Side-chain replacements in a minibinder against a death-on-curing family toxin

The target is a death-on-curing family toxin from a type II toxin-antitoxin system of Chloroflexota. Its binding site spans two helices and nearby loops, and the binder is a helical, 68-residue minibinder.

Target sequence: MSDDPIHYLTPGEIYAAAEEAIGEPMLARELHLVRAAAARPMLFAFGTEAYPTLMEKAAAIMHSVAAHHLFWDGNKRAATRATILFLEKNGYKPTWDAEAIYTFVLEIAQDKHDVPEIAEWLTEHTAPIDAG

Starting binder sequence: NRILTYLVFTLFSKKESIRQAGTKGLTEMHDADPDVIDADVIDVLQEARDKYPSPDLIKLVAKAEAHN

In silico complex, binder last:
């Protein structure tokens, strides 16, 4: 894999992805929730990264937006769009169809998947942009 | 603070009119009570200023930085 630096989302980018997904301004519940979602992929525990792989980092974003209810409405679509944005900034594109992602993100919102399970799913449903 | 959070994130809207309204509202909130805009809020305002600069937003960020 590339050793290029990972391009992380900022709080503003998470919000912009949500606004794009919904088509209108969004109401975030609290500033710290959006800041926490942006920071989560960079967390360290016991001297090592809590989410060491790109897909685990993407999964942490997806879980935070979908399951922690960053917005009063539209969290599932916001989570999907923010995850796509993160992956695309880091050289990956989705390969899922609309039904697959809809079902999966709904299950995340219902607390049916943890971060490792989401990372595995993302690995199976994404491809490098250059894989052509 | 719900109103504060809403206004801060409108600064990232693709629609200039929404960004302008947010900057105006935040300026009014800061003028009324500068402590409302703390260091955590300033971090996000700096991001917004860098992405969608405007004279009023640049001025707001500078005033908030000076107070904090």

All structures and binding outcomes here are computed predictions, not measurements. Each round makes replacements in the binder's parent sequence, the best design up to that point.

Round 1 combines F12V and E47V. Binder Phe12, in helix 1, rests on target Gly12, while binder Glu47, in helix 3, hydrogen-bonds to target Thr10 and the Gly12 backbone. The prediction is much weaker binding. No reliable bound structure emerges, and either loss could be responsible.

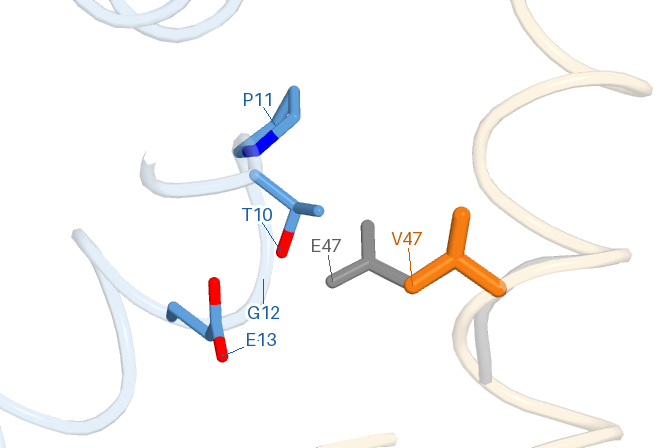
E47V is overlaid on the parent pose near target Thr10 and Gly12, with the old side chain gray, the new one orange and target residues blue. Only one of the repeated predictions is pictured each time, with dashes for its possible hydrogen bonds; some don't hold up in repeat predictions, and the text doesn't count them.

Round 2 pairs F9V with E47A. Binder Phe9, in helix 1, sits among target Pro11, Tyr15, Ala28, Leu31 and Val34, and Glu47 bonds to target Thr10 and Gly12. Predicted binding falls sharply, and the binder's placement becomes uncertain. Valine probably underfills the hydrophobic pocket, and alanine cannot supply the hydrogen bonds.

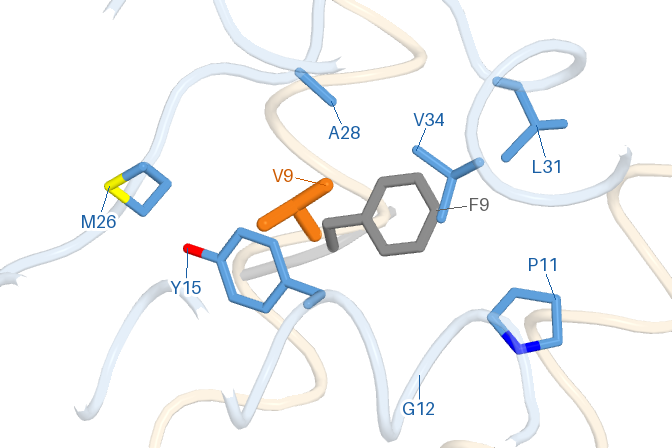
F9V is overlaid on the parent pose among target Pro11, Tyr15, Leu31 and Val34.

Round 3 introduces D40E and V44D in helix 3. Both original residues touch target Arg35, Asp40 through a salt bridge. The variant is predicted to underperform the parent sequence badly, with no dependable pose. Although aspartate complements arginine in charge, partly burying it at position 44 may be costly.

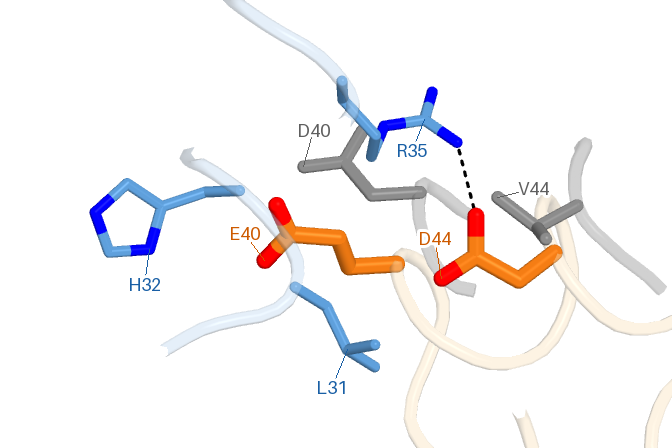
D40E and V44D are shown with target Leu31, His32 and Arg35.

Round 4 tests F12M and E47A, altering the residues that meet target Gly12 and Thr10. The computed result is a large loss of binding, without a settled complex. Methionine preserves hydrophobicity, so the missing ring, the missing glutamate hydrogen bonds or both may matter.

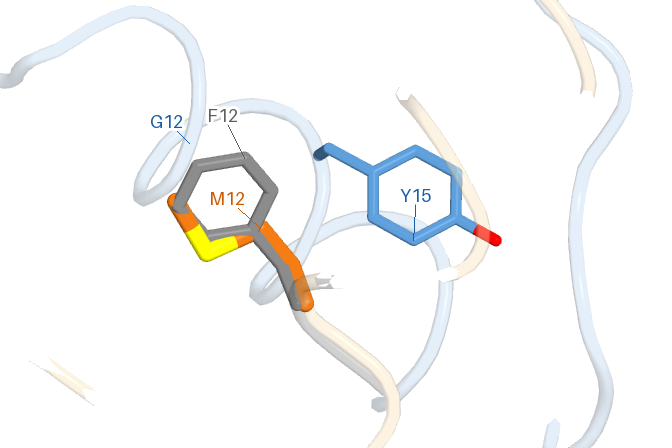
F12M is overlaid on the parent pose beside target Gly12 and Tyr15.

Round 5 makes T23V and V44L. Binder Thr23, in helix 2, has no persistent target contact, and Val44 lies against target Arg35. Predicted binding rises sharply, and this variant becomes the parent sequence. Leu44 reaches target Pro11 and Leu31 as well as Arg35, while binder Val23 stays off the interface. Fuller hydrophobic packing is the likely reason, although a contribution from T23V cannot be excluded.

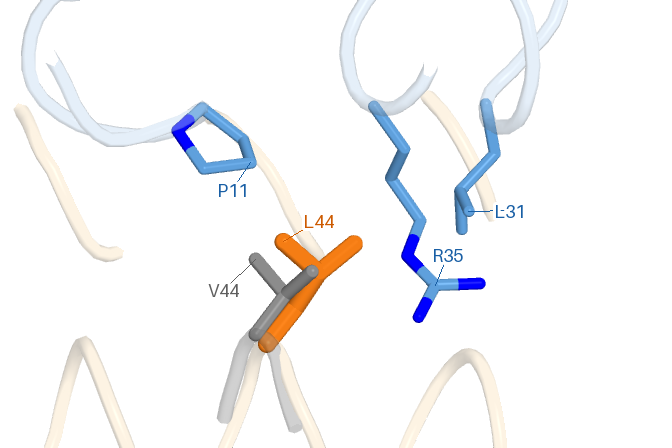
V44L is shown with target Pro11, Leu31 and Arg35.

Round 6 combines Y6L and F12M in helix 1, where Tyr6 covers target Pro25 and Leu27 and Phe12 covers target Gly12. The variant is expected to fall far short of the parent sequence. It has no reliable placement, perhaps because two broad aromatic surfaces disappear together.

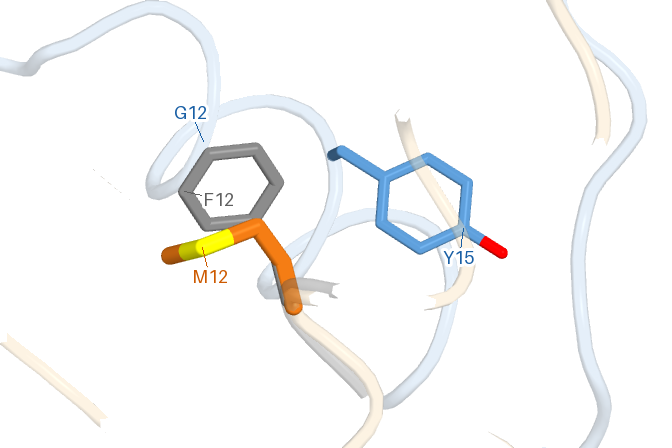
F12M is shown beside target Gly12 and Tyr15.

Round 7 pairs Y6F, at the contact with target Pro25 and Leu27, with A39S, at a helix 3 position lacking steady contacts. The prediction is essentially unchanged binding, and the parent sequence stays. Phe6 keeps both contacts and adds target Met26, suggesting that the tyrosine hydroxyl is dispensable.

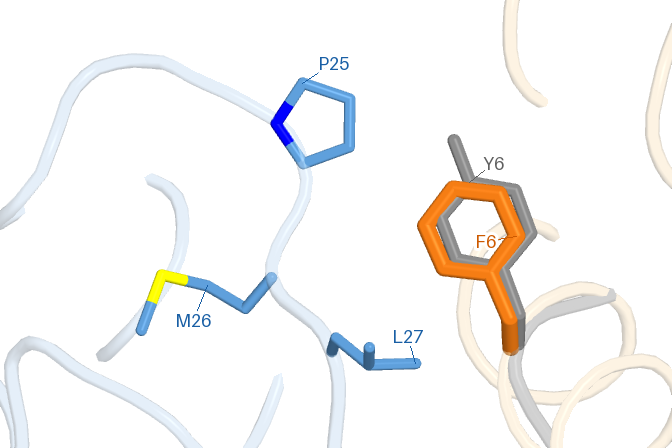
Y6F is shown against target Pro25, Met26 and Leu27.

Round 8 introduces F12Y and D40Q, changing the ring on target Gly12 and a salt bridge to target Arg35. Predicted binding drops steeply, and no clear pose remains. The added hydroxyl may fit poorly against the target helix, and neutral glutamine gives up the charge pairing.

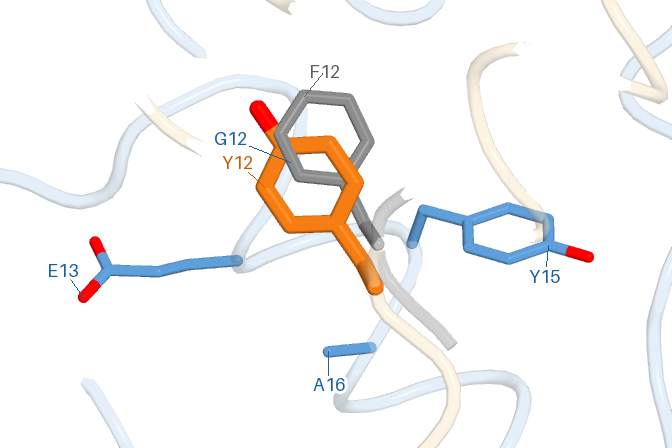
F12Y is shown near target Gly12, Glu13, Tyr15 and Ala16.

Round 9 makes Y6M, at the contact with target Pro25 and Leu27, and F9Y, in the hydrophobic pocket. The variant is predicted to underperform the parent sequence. Met6 retains only target Leu27, while Tyr9 gains a hydrogen bond to the target Leu31 backbone but loses target Pro11. The new bond apparently does not repay the lost packing.

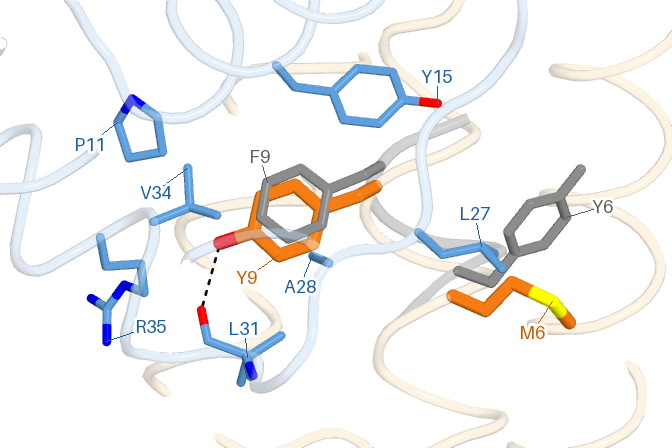
F9Y and Y6M are shown with target Pro11, Tyr15, Leu27 and Leu31.

Round 10 tests R2F and Y6W. Binder Arg2, in helix 1, lies against target Trp72, and Tyr6 against target Pro25 and Leu27. The computed result is much weaker binding. Phe2 contacts target Leu27 instead of Trp72, and Trp6 spans target Pro25, Met26 and Leu27. Loss of a possible cation–π interaction with Trp72, or the bulk of the new tryptophan, could explain this.

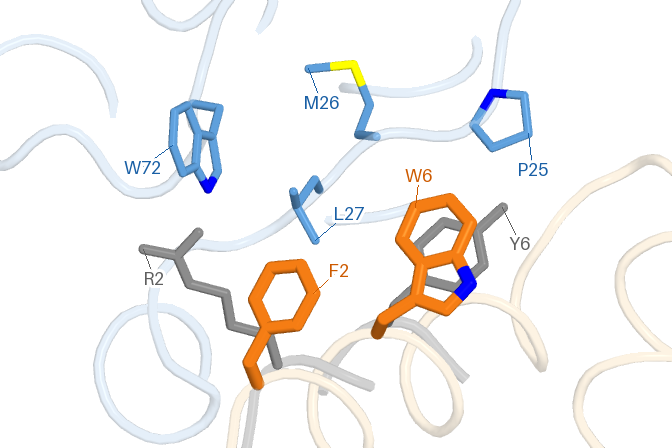
Y6W and R2F are shown with target Pro25, Met26, Leu27 and Trp72.

Round 11 combines Y6F, facing target Pro25 and Leu27, with E47K, at the hydrogen bonds to target Thr10 and Gly12. Modelled binding goes far down, leaving no trustworthy complex. Since Y6F is tolerated in round 7, the charge reversal is the likelier cause, as lysine cannot accept hydrogen bonds the way glutamate does.

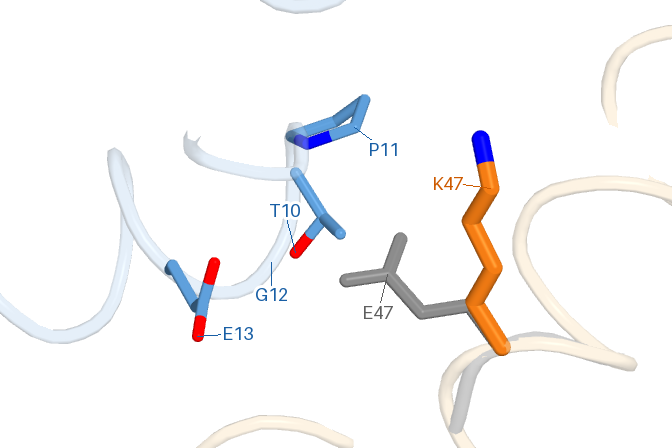
E47K is overlaid on the parent pose near target Thr10, Gly12 and Glu13.

Round 12 pairs F12N with I18R. Binder Phe12 touches target Gly12, and Ile18, in helix 2, touches target Pro25. The variant is predicted to trail the parent sequence by a wide margin. Its position is unresolved, plausibly because polar side chains replace two nonpolar contacts.

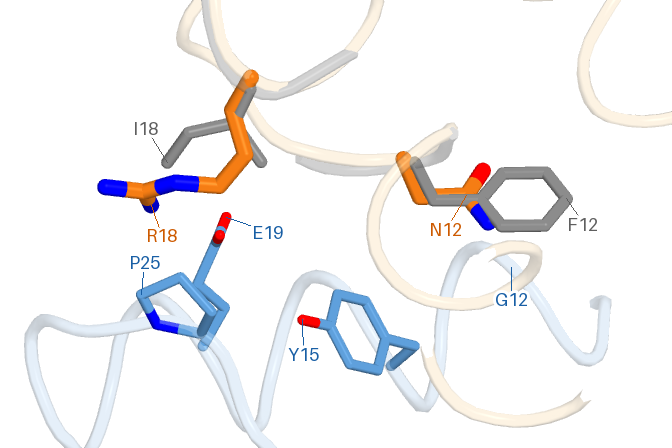
I18R and F12N are overlaid on the parent pose near target Gly12, Tyr15, Glu19 and Pro25.

Round 13 introduces R2I and Y6L, where Arg2 meets target Trp72 and Tyr6 meets target Pro25 and Leu27. The prediction is a large reduction in binding. Ile2 makes no lasting contact and Leu6 keeps only target Leu27, so these shorter side chains seem to lack the necessary reach.

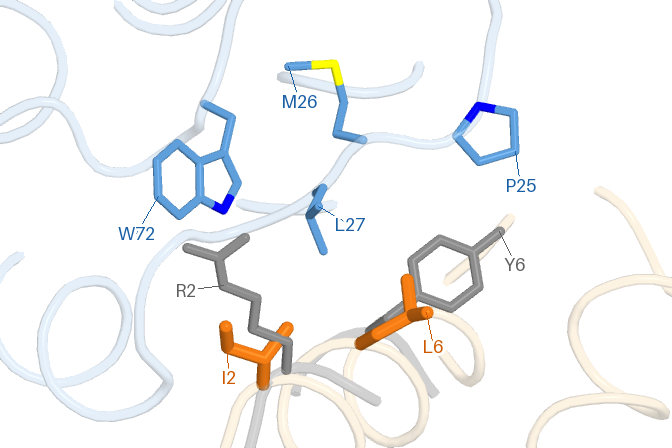
Y6L and R2I are shown with target Pro25, Leu27 and Trp72.

Round 14 makes V8Y and E47W. Binder Val8, in helix 1, grazes target Leu31, and Glu47 bonds to target Thr10 and Gly12. Predicted binding declines steeply, with no well-defined pose. The large rings may crowd the interface, and tryptophan cannot reproduce the carboxylate's bonds.

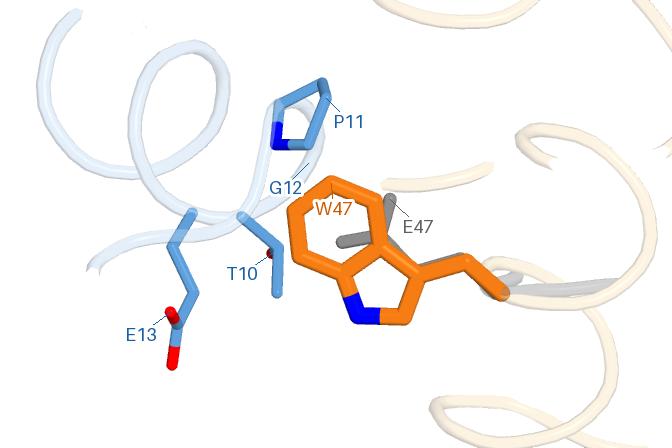
E47W is overlaid on the parent pose near target Thr10, Pro11 and Gly12.

Round 15 tests D40Q and E47K, replacing the acids that engage target Arg35 and target Thr10 and Gly12, respectively. The variant is expected to perform far below the parent sequence and cannot be placed reliably. Removing both polar anchors probably loosens helix 3 from the target.

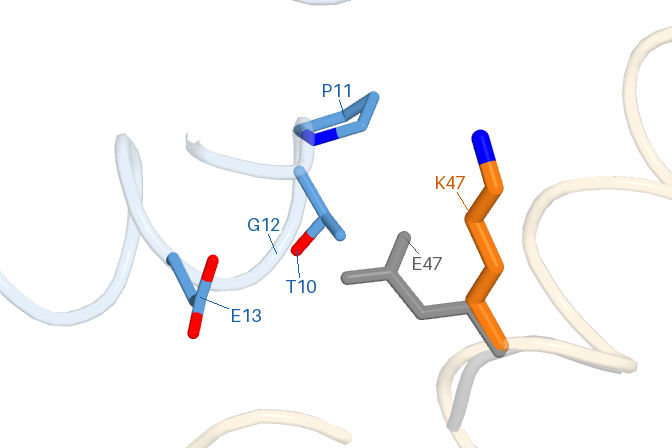
E47K is overlaid on the parent pose beside target Thr10 through Glu13.

Round 16 combines K14L and L44E. Binder Lys14, in a loop, bonds through its backbone to target Glu19, and Leu44 contacts target Pro11, Leu31 and Arg35. The computed result is much poorer binding. Leu14 keeps the backbone bond and touches target Glu20, while Glu44 keeps Pro11 and forms a salt bridge with Arg35 but loses Leu31. Together with round 3, this suggests that position 44 is better served by nonpolar packing than by an acid.

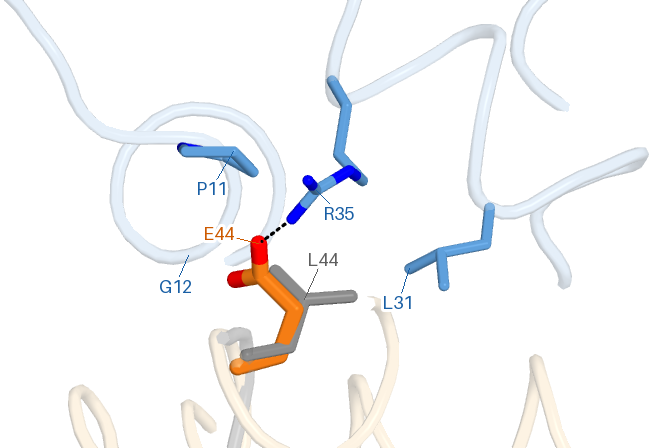
L44E is shown with target Pro11, Leu31 and Arg35.

Round 17 pairs Y6F with G22S. Binder Tyr6 lies on target Pro25 and Leu27, and Gly22, in helix 2, has no regular target partner. Predicted binding goes up greatly, and both replacements are carried forward. Phe6 again adds target Met26, while Ser22 makes no steady contact. The contacts do not explain the difference from round 7. Serine may stabilize helix 2 relative to glycine, or A39S may have masked a benefit of Y6F.

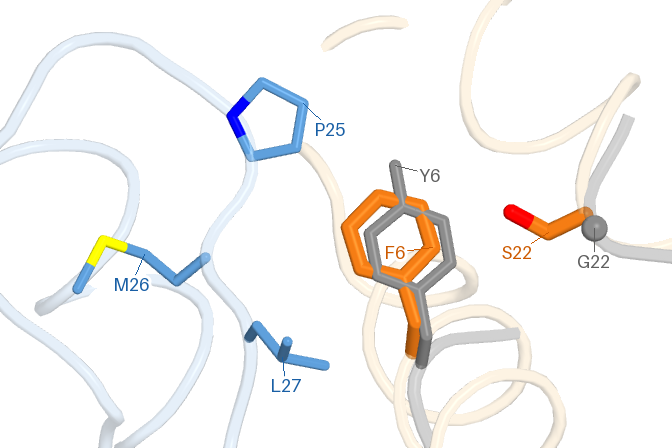
Y6F and G22S are shown with target Pro25, Met26 and Leu27.

Round 18 introduces R2E and F12L, at the contacts with target Trp72 and Gly12. The variant is predicted to underperform the parent sequence greatly, with no convincing pose. Glutamate is probably a poor partner for the tryptophan ring, and leucine may cover the glycine less well than a flat ring does.

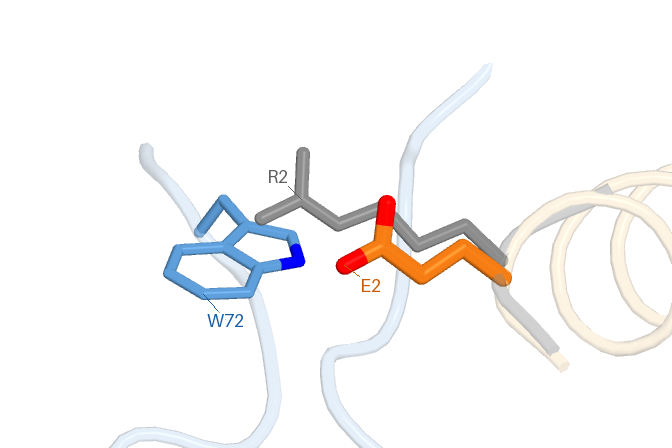
R2E is overlaid on the parent pose beside target Trp72.

The best design overall comes from round 17. It carries Y6F, G22S, T23V and V44L and is predicted to bind far better than the starting design.

Final binder sequence: NRILTFLVFTLFSKKESIRQASVKGLTEMHDADPDVIDADVIDLLQEARDKYPSPDLIKLVAKAEAHN

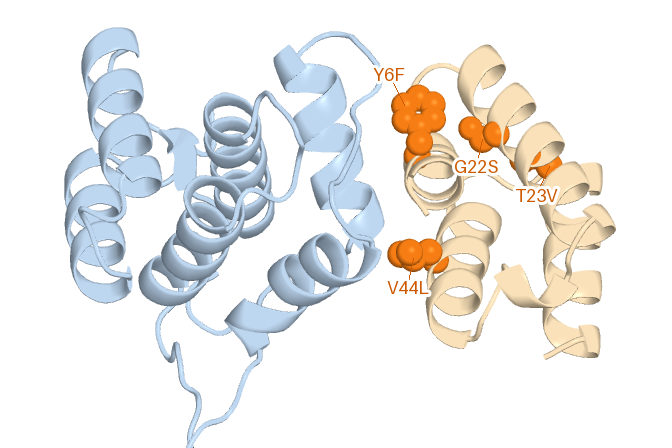
The final complex is shown with the target pale blue, the binder pale orange and the side chains that differ from the start as orange spheres.

The predictions favor a hydrophobic center ringed by polar contacts, although paired replacements make each position's preference an inference. At the center, binder Phe9 fills the pocket of target Pro11, Tyr15, Ala28, Leu31 and Val34, and Leu44 bridges target Pro11, Leu31 and Arg35. Phenylalanine is favored at binder position 12, over target Gly12, and at position 6, along target Pro25 to Leu27, where tyrosine also serves. Binder Thr5, Val8 and Ile18 add further packing.

Around this center, the favored design keeps Glu47 bonded to target Thr10 and Gly12, Asp40 and Asp43 paired with target Arg35, and Arg2 against target Trp72. Binder Ser13 and the Lys14 backbone bond to target Glu19, and the Lys14 side chain pairs with target Glu20. The predictions argue against acids at position 44, a smaller or hydroxyl-bearing residue at position 9 and nonaromatic residues at position 6. Every variant that replaces binder Arg2, Phe12, Asp40 or Glu47 is predicted to bind far more weakly.